# Fitting a nanobody to a GNAT family acetyltransferase

How can one small binder satisfy a surface that is part greasy and part charged? The target is an acetyltransferase (GNAT) family protein from Thermoactinomycetaceae. Its site sets methionine, valine, leucine and proline among acids, bases and histidines, so a binder must cover nonpolar groups without leaving buried polar ones unpaired.

Target sequence: MIQKLDIHNPEIAQKLLDIQIPAYQVEATIIGSTEIPHLQDTVEKIQSSNEMFFGYWEEKSLAGAISFLIESNVVDIHRLVVSPAYFRQGIGAKLLSFLLAKPIRTTKYIVHTGAKNIPAKRLYEKFGFKEIGQMEVAPNLSLSRLEKEVD

Starting nanobody (VHH): QVQLQESGGGLVQAGSSLRLACAATGSNFRDSFFGWYRQAPGKQRGMVAIIDSGGSTAYADSVKGRFTISRDNAKNTVYLQMNSLKPEDTATYYCHAAVWYEEDGETKSGKYWGQGTQVTVSS

Predicted starting complex, target first:
Amino acid sequence: MIQKLDIHNPEIAQKLLDIQIPAYQVEATIIGSTEIPHLQDTVEKIQSSNEMFFGYWEEKSLAGAISFLIESNVVDIHRLVVSPAYFRQGIGAKLLSFLLAKPIRTTKYIVHTGAKNIPAKRLYEKFGFKEIGQMEVAPNLSLSRLEKEVD
Amino acid sequence: QVQLQESGGGLVQAGSSLRLACAATGSNFRDSFFGWYRQAPGKQRGMVAIIDSGGSTAYADSVKGRFTISRDNAKNTVYLQMNSLKPEDTATYYCHAAVWYEEDGETKSGKYWGQGTQVTVSS
């Protein structure tokens, strides 16, 4: 079940952080860099975010989450994380599909992911995102920018 | 294309605070990634703090809890608040920008550095 996360509740924010850190540790291994800002996130930083958060729940366990910001009719996906304990159950695809099905007035979706994170890029491409460029943002960390236009 | 101008450096005593500023011109500031790097004499330039377009940050271990990077999109300025300064923080501090831009209908990226500002912390 996918539900909006009340990140102002510190217990919910902690549950998100508890899956976010391990998920980004897996990405860090894939891309060969630990200079990923979300690895250094905190409950307080999550609570101060202006993003919208939705979580995939397996009973009382938070198995995954997606977050995004909407500006100028563009949806900017800031995180799509799945707990490593729930890998290979299609949760990432379900969260992304949920976002794309929401009745948001938008002209396109944007996401950034590690340039070497092939599994993440394949997931986005499956849902119609196209890689439009890469950028080195820190030593040994390059990001791919992917976009999906809305007809 | 992008111009970065640092300010706010100086000579201070250990335990003091400083705030560095980096004014950016000629960039799409909202889509840009910024960082502060530092280089002491005889050492390589190293990452101090980075901030992505969404405001998420990462810090070097040596500065965690003491330094804070922030951005003000309205003023096109990135800041580094440096608290509890130590003599080991003495270095030239450089602003770095990684930016997306459009050229001839294609999305491209570039990396830019400021000229640097000196921070000296005496014991």

All structures here are computed, and every verdict on binding comes from a prediction rather than a measurement. Residues are numbered sequentially along each chain, not by an antibody scheme. Mutations are always in the binder, and each variant is compared with its parent, the best design so far.

At the start, binder Phe33 and Ala98 lie against target Met135 and Val137, while binder Trp100 spreads across neighboring strands. Binder Arg30, Asp31 and Lys111 form salt bridges with target Glu71, Arg145 and Glu136, respectively. CDR2 meets the helix bearing target Pro37 and His38.

## 1. p.Asp52Gly + p.Ser56Gly

Relative to the parent, p.Asp52Gly + p.Ser56Gly is predicted to be detrimental to binding. In CDR2, Asp52 brushes target Pro37 and Ser56 hydrogen-bonds to target His38. Gly52 has no lasting contact, and Gly56 only grazes those two residues. The salt bridge from binder Asp31 to target Arg145 also goes. Two glycines may loosen the loop, though their effects cannot be separated. The parent stays.

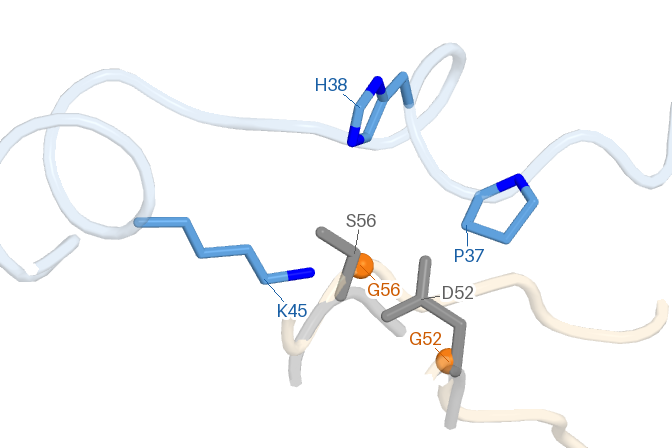
Binder mutations p.Asp52Gly + p.Ser56Gly near target Pro37, His38 and Lys45, with old side chains gray, new ones orange and target residues blue. In every panel, a dashed line is a polar contact in that particular model; the discussion ignores those that don't recur across predictions.

## 2. p.Gly54Tyr + p.Thr107Tyr

With p.Gly54Tyr + p.Thr107Tyr, predicted affinity falls. Gly54 in CDR2 only skims target His78, whereas Tyr54 packs against target Asp76 and His78 and hydrogen-bonds to Asp76 and His112. In CDR3, Tyr107 keeps the threonine's contact with target Ile132 and adds target Arg145, but binder Asp31 loses its salt bridge to that arginine. The added bulk may displace more than it contributes, and neither mutation is kept.

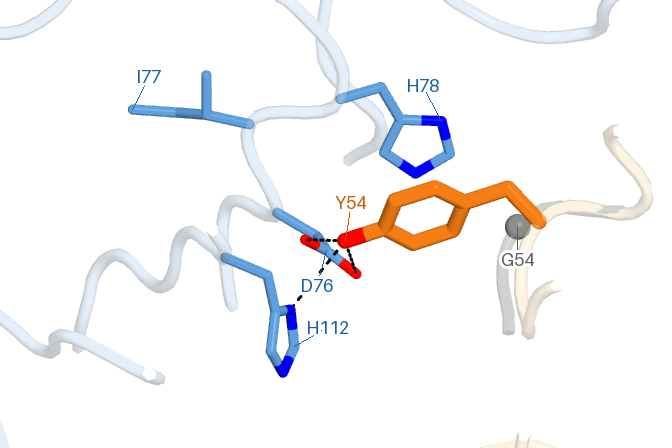
Mutation p.Gly54Tyr beside target Asp76, Ile77, His78 and His112.

## 3. p.Ser56Asn

When p.Ser56Asn is introduced, the modelled complex is about as tight as before. Asn56 gives up the serine's hydrogen bond to target His38 and only brushes it and Pro37. That bond therefore seems to be worth little, as is common where water can take over. The parent is retained.

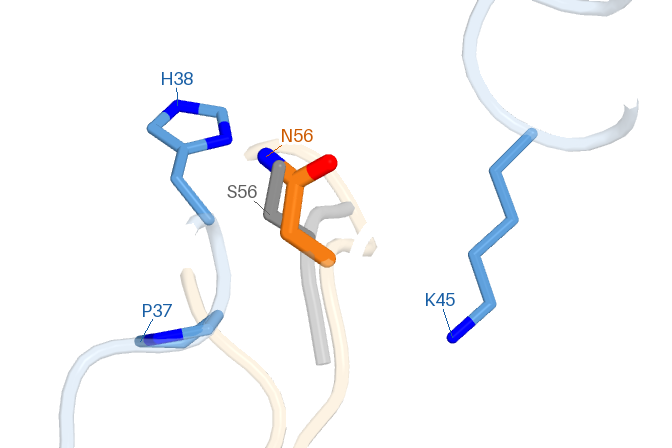
Mutation p.Ser56Asn with target Pro37, His38 and Lys45.

## 4. p.Phe33Tyr

In models of the complex, the p.Phe33Tyr variant binds more favorably than the parent. This CDR1 phenylalanine packs against target Met135, Val137 and Leu143, and tyrosine keeps the last two. Its ring still suits the nonpolar patch, but the hydroxyl shows no hydrogen bond to the target, so the contacts do not explain the gain. This variant becomes the parent.

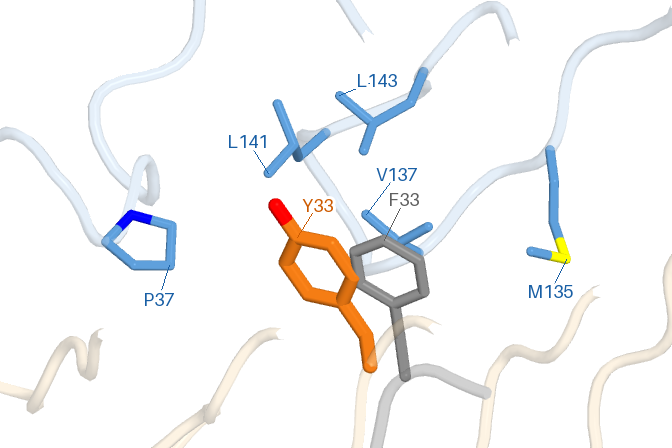
Mutation p.Phe33Tyr among target Pro37, Met135, Val137, Leu141 and Leu143.

## 5. p.His96Val

For p.His96Val, the affinity prediction comes back essentially flat. His96, at the base of CDR3, makes only glancing contact with target Val137, and valine makes none that persists. A more hydrophobic side chain presumably offers little if it cannot reach the patch. His96 stays.

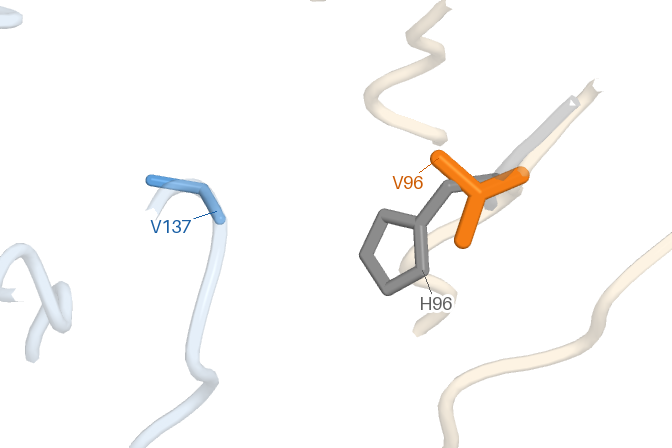
Mutation p.His96Val near target Val137.

## 6. p.Gly110Leu

The mutation p.Gly110Leu is expected to be severely detrimental to binding. Gly110 in CDR3 grazes target Met135, while leucine finds no stable partner. Binder His96 and Trp113 gain packing on target Val137 and Pro139, respectively, so lost contacts do not account for the drop. The loop may need a backbone shape that glycine adopts more easily. The mutation is discarded.

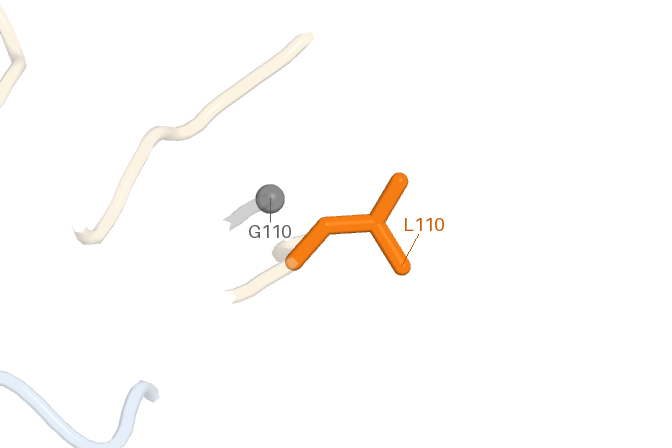
Mutation p.Gly110Leu, with no target residue near enough to be drawn.

## 7. p.Ser56Ile

With p.Ser56Ile, computed affinity drops. In the current parent, Ser56 packs against target Pro37 and hydrogen-bonds to target His38 and Asp41. Isoleucine touches all three but cannot form those bonds. Binder Met47 also loses target Glu35, and binder Asp52 loses Pro37. Since asparagine was tolerated, the likely trouble is a branched, nonpolar group in a polar spot. Ser56 stays.

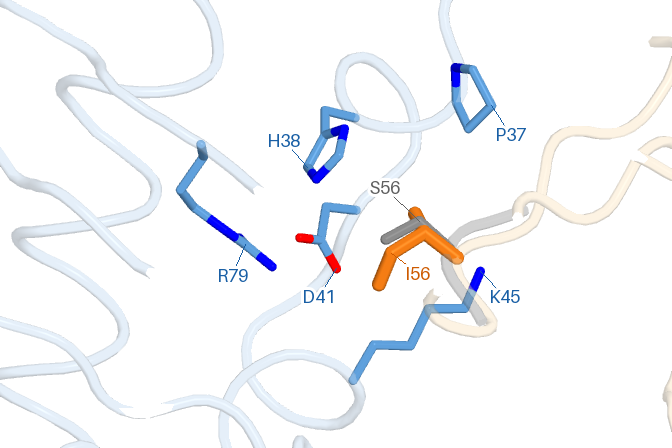
Mutation p.Ser56Ile with target Pro37, His38, Asp41, Lys45 and Arg79.

## 8. p.Tyr33Phe + p.Glu102Tyr

When p.Tyr33Phe + p.Glu102Tyr is introduced, the predicted complex is much weaker. Phe33 adds target His112 and Met135 to the tyrosine's contacts with Val137 and Leu143. In CDR3, Glu102 has no firm partner, and Tyr102 merely brushes target Lys108 and Arg145. Binder Asp52 and Ser56 both lose their packing on target Pro37. Undoing the earlier gain probably contributes, but the blame cannot be apportioned. The parent stands.

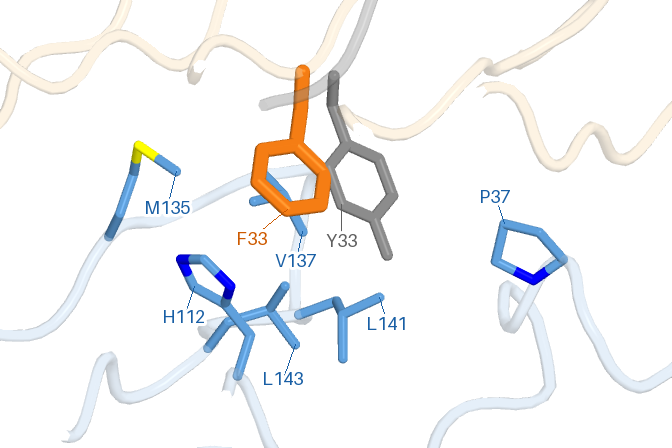
Mutation p.Tyr33Phe with target Pro37, His112, Met135, Val137, Leu141 and Leu143.

## 9. p.Tyr33Phe + p.Glu102Gln

In the models, the p.Tyr33Phe + p.Glu102Gln variant binds less favorably than the parent. Phe33 regains target Met135 alongside Val137 and Leu143, while Gln102, like the glutamate, stays clear of the target. The result again fits a preference for tyrosine at 33. The milder loss suggests that Tyr102 added a cost in the previous variant. Neither mutation is kept.

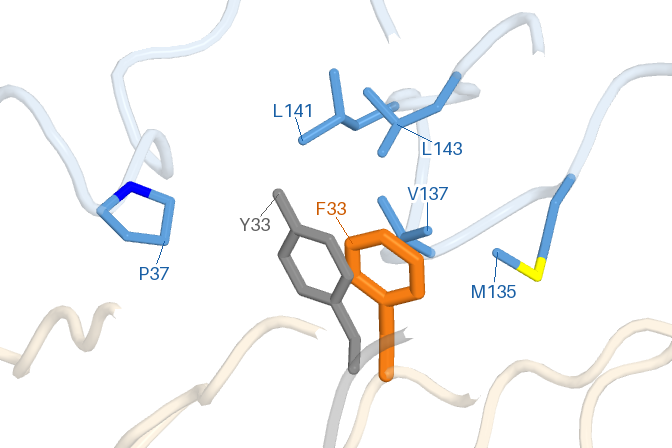
Mutation p.Tyr33Phe with target Pro37, Met135, Val137, Leu141 and Leu143.

## 10. p.Thr57Arg

For p.Thr57Arg, predicted affinity registers no clear change. In this parent, Thr57 of CDR2 lightly touches target Pro37, Gln40 and Lys45. Arginine brushes only the first two and finds no salt bridge. The backbone of binder Gly54 gains a hydrogen bond to target Lys45 as binder Ser56 loses one to target His38. Position 57 appears peripheral, and the parent is unchanged.

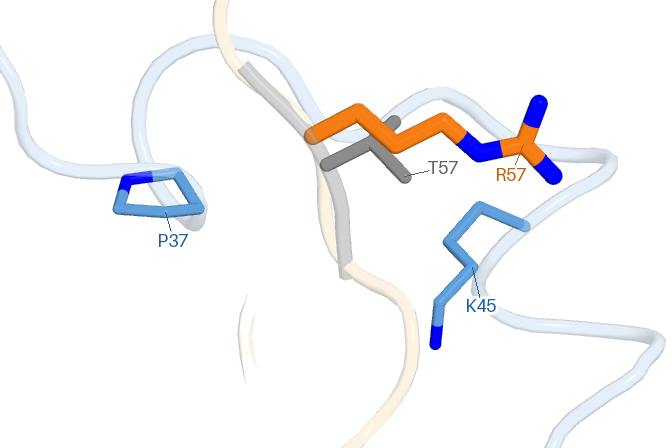
Mutation p.Thr57Arg near target Pro37 and Lys45.

## 11. p.Ser109Ile

Relative to the parent, p.Ser109Ile is predicted to harm binding greatly. Both residues at this CDR3 position pack against target Met135, so the contacts give no clear cause. In the starting model, Ser109 also hydrogen-bonds to the backbone of target Gln134. A small polar residue may simply fit this strand better than a branched one. Serine is retained.

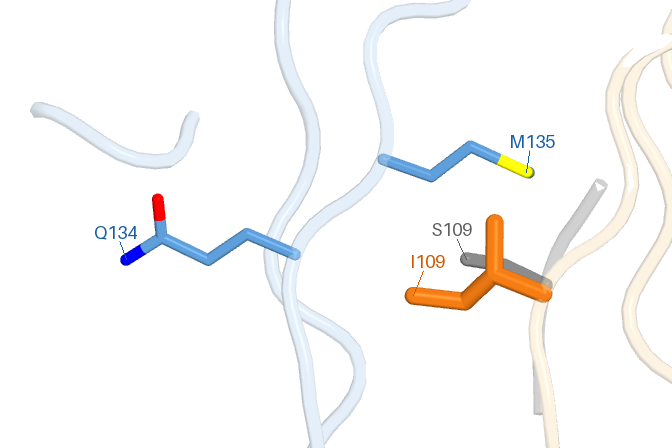
Mutation p.Ser109Ile beside target Gln134 and Met135.

## 12. p.Ile50His + p.Val99Met

With p.Ile50His + p.Val99Met, modelled affinity declines. Ile50 in CDR2 packs against target Pro37, whereas histidine packs against target Ala138 instead. At CDR3 position 99, valine and methionine alike only skim target Met135. Losing a nonpolar partner for the proline is a plausible cause, though no variant isolates it. The pair is dropped.

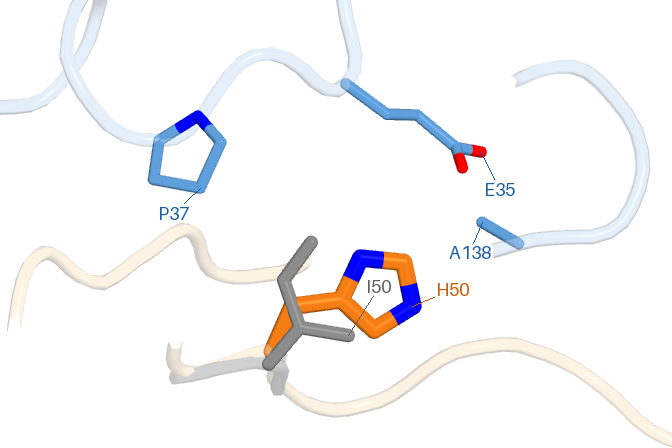
Mutation p.Ile50His with target Glu35, Pro37 and Ala138.

## 13. p.Thr57Ala + p.Glu102Arg

When p.Thr57Ala + p.Glu102Arg is introduced, the computed complex is tighter. Ala57 still grazes target Pro37 and Gln40 but no longer Lys45. Arg102, like the glutamate, has no persistent target contact, so direct contacts leave the gain unexplained. The charge reversal might act at a distance, or either mutation might alter a loop's shape. Both pass into the new parent.

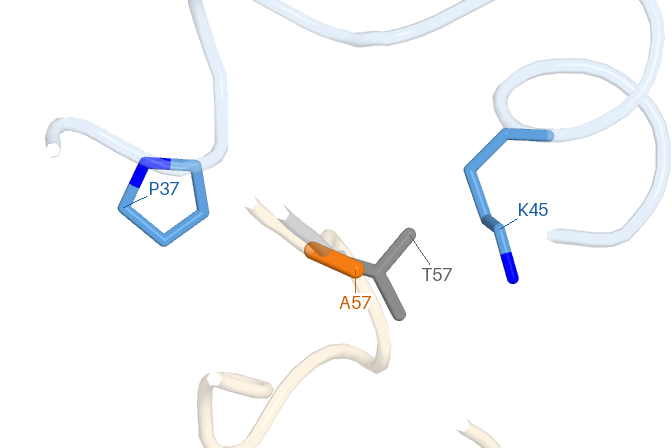
Mutation p.Thr57Ala near target Pro37 and Lys45.

## 14. p.Asp52Ile + p.Lys111Tyr

In the modelled complex, the p.Asp52Ile + p.Lys111Tyr variant binds about as favorably as the parent. Ile52 packs against target Pro37, as aspartate does. In CDR3, Tyr111 trades the lysine's salt bridge with target Glu136 for packing on Met135 and Glu136 and a hydrogen bond to the latter's backbone.

Binder Met47 gains target Pro139, but binder Arg102 nears the like-charged target Lys108. Binder Ser56 loses its bond to target His38, and binder Ala98 loses target Val137. Gains and losses may cancel, and the parent stays.

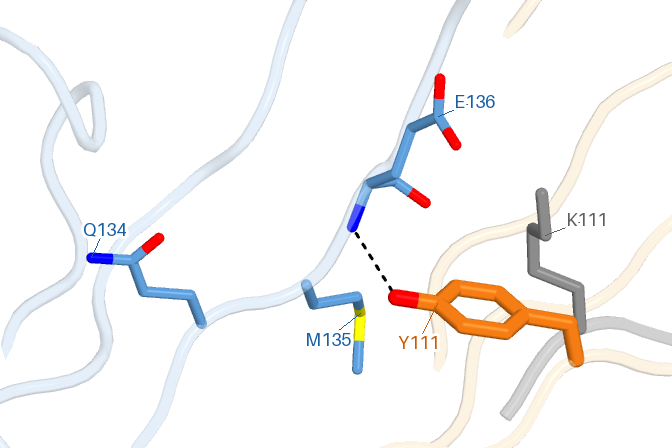
Mutation p.Lys111Tyr beside target Gln134, Met135 and Glu136.

## 15. p.Ser53Arg + p.Lys111His

For p.Ser53Arg + p.Lys111His, the affinity prediction points up. Ser53 in CDR2 only brushes target His78. The longer, positive arginine forms a salt bridge with target Asp76 and both packs against and hydrogen-bonds to target His112. His111 replaces the salt bridge to target Glu136 with packing. Binder Met47 gains target Pro139, while binder Ser56 loses its bond to target His38.

Arg53 offers an appealing explanation, but neither mutation is tested alone. Both are carried forward.

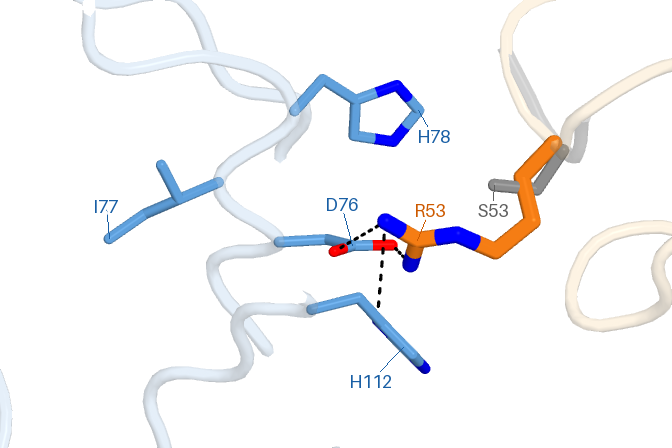
Mutation p.Ser53Arg with target Asp76, Ile77, His78 and His112.

## 16. p.Arg53Tyr + p.Ala98Arg

The pair p.Arg53Tyr + p.Ala98Arg is predicted to be strongly detrimental to binding. Tyr53 keeps the packing on target His112 but loses the hydrogen bond and the salt bridge to target Asp76. In CDR3, Ala98 touches target Met135. Arg98 extends this to Glu136 and Val137 and hydrogen-bonds to the Glu136 backbone.

Binder Tyr33 shifts from target Met135 to Pro37, and binder Ser56 regains its bond to target His38. Framework Tyr37 and Met47 lose target Pro139 and Glu35, respectively. The missing ion pair and a bulky charge crowding the nonpolar patch could both contribute. The parent is kept.

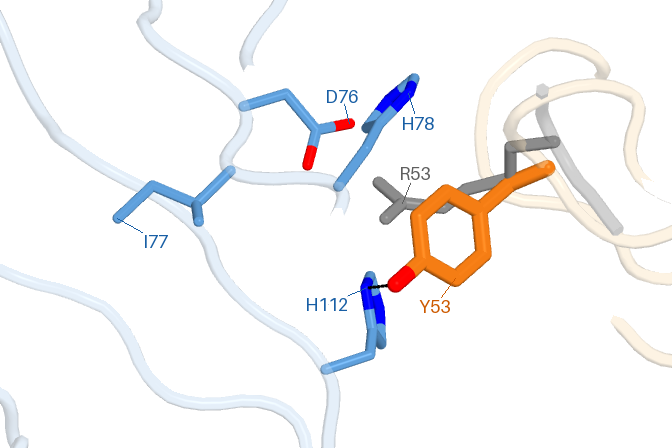
Mutation p.Arg53Tyr with target Asp76, Ile77, His78 and His112.

## The resulting design

The best design is variant 15, which carries p.Phe33Tyr + p.Ser53Arg + p.Thr57Ala + p.Glu102Arg + p.Lys111His. It is predicted to bind far better than the starting nanobody, and its interface is modelled with confidence.

Final sequence: QVQLQESGGGLVQAGSSLRLACAATGSNFRDSYFGWYRQAPGKQRGMVAIIDRGGSAAYADSVKGRFTISRDNAKNTVYLQMNSLKPEDTATYYCHAAVWYREDGETKSGHYWGQGTQVTVSS

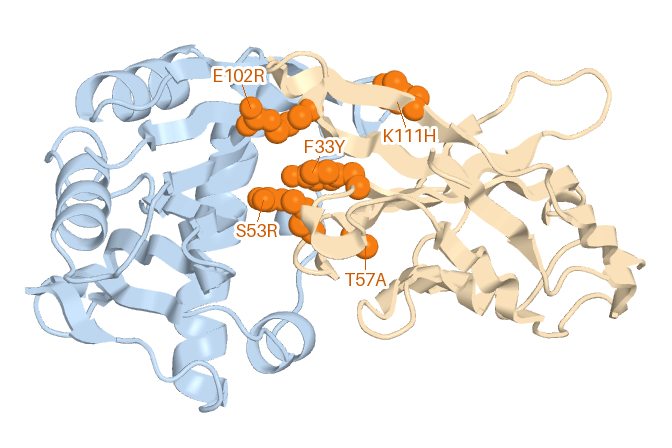
The whole final complex, with the target pale blue, the binder pale orange and side chains that differ from the start as orange spheres.

## What this target wants

The predictions favor aromatic cover for the target's strands. Binder Tyr33, preferred over phenylalanine, lies on target Met135, Val137 and Leu143. Binder Trp100, never varied, spans target His112, Gly133 to Met135, and Arg145. Nearby, small residues fare best: Ser109, Gly110 and, on less direct evidence, Ala98.

Around this patch, the models pair opposite charges: binder Arg30 with target Glu71, binder Asp31 with target Arg145, and binder Arg53 with target Asp76. A salt bridge from binder position 111 appears dispensable. Toward the helix, they favor nonpolar Ile50 against target Pro37 and a modest polar side chain at binder position 56, while framework Tyr37 and Met47 cover target Pro139. Binder Ala57 and Arg102 are favored as a pair, for reasons that remain unclear.

The predictions argue against bulky nonpolar residues at binder positions 56, 109 and 110, paired glycines at 52 and 56, and paired tyrosines at 54 and 107. Extra contacts alone are a poor guide, since several variants gain them and still lose predicted affinity.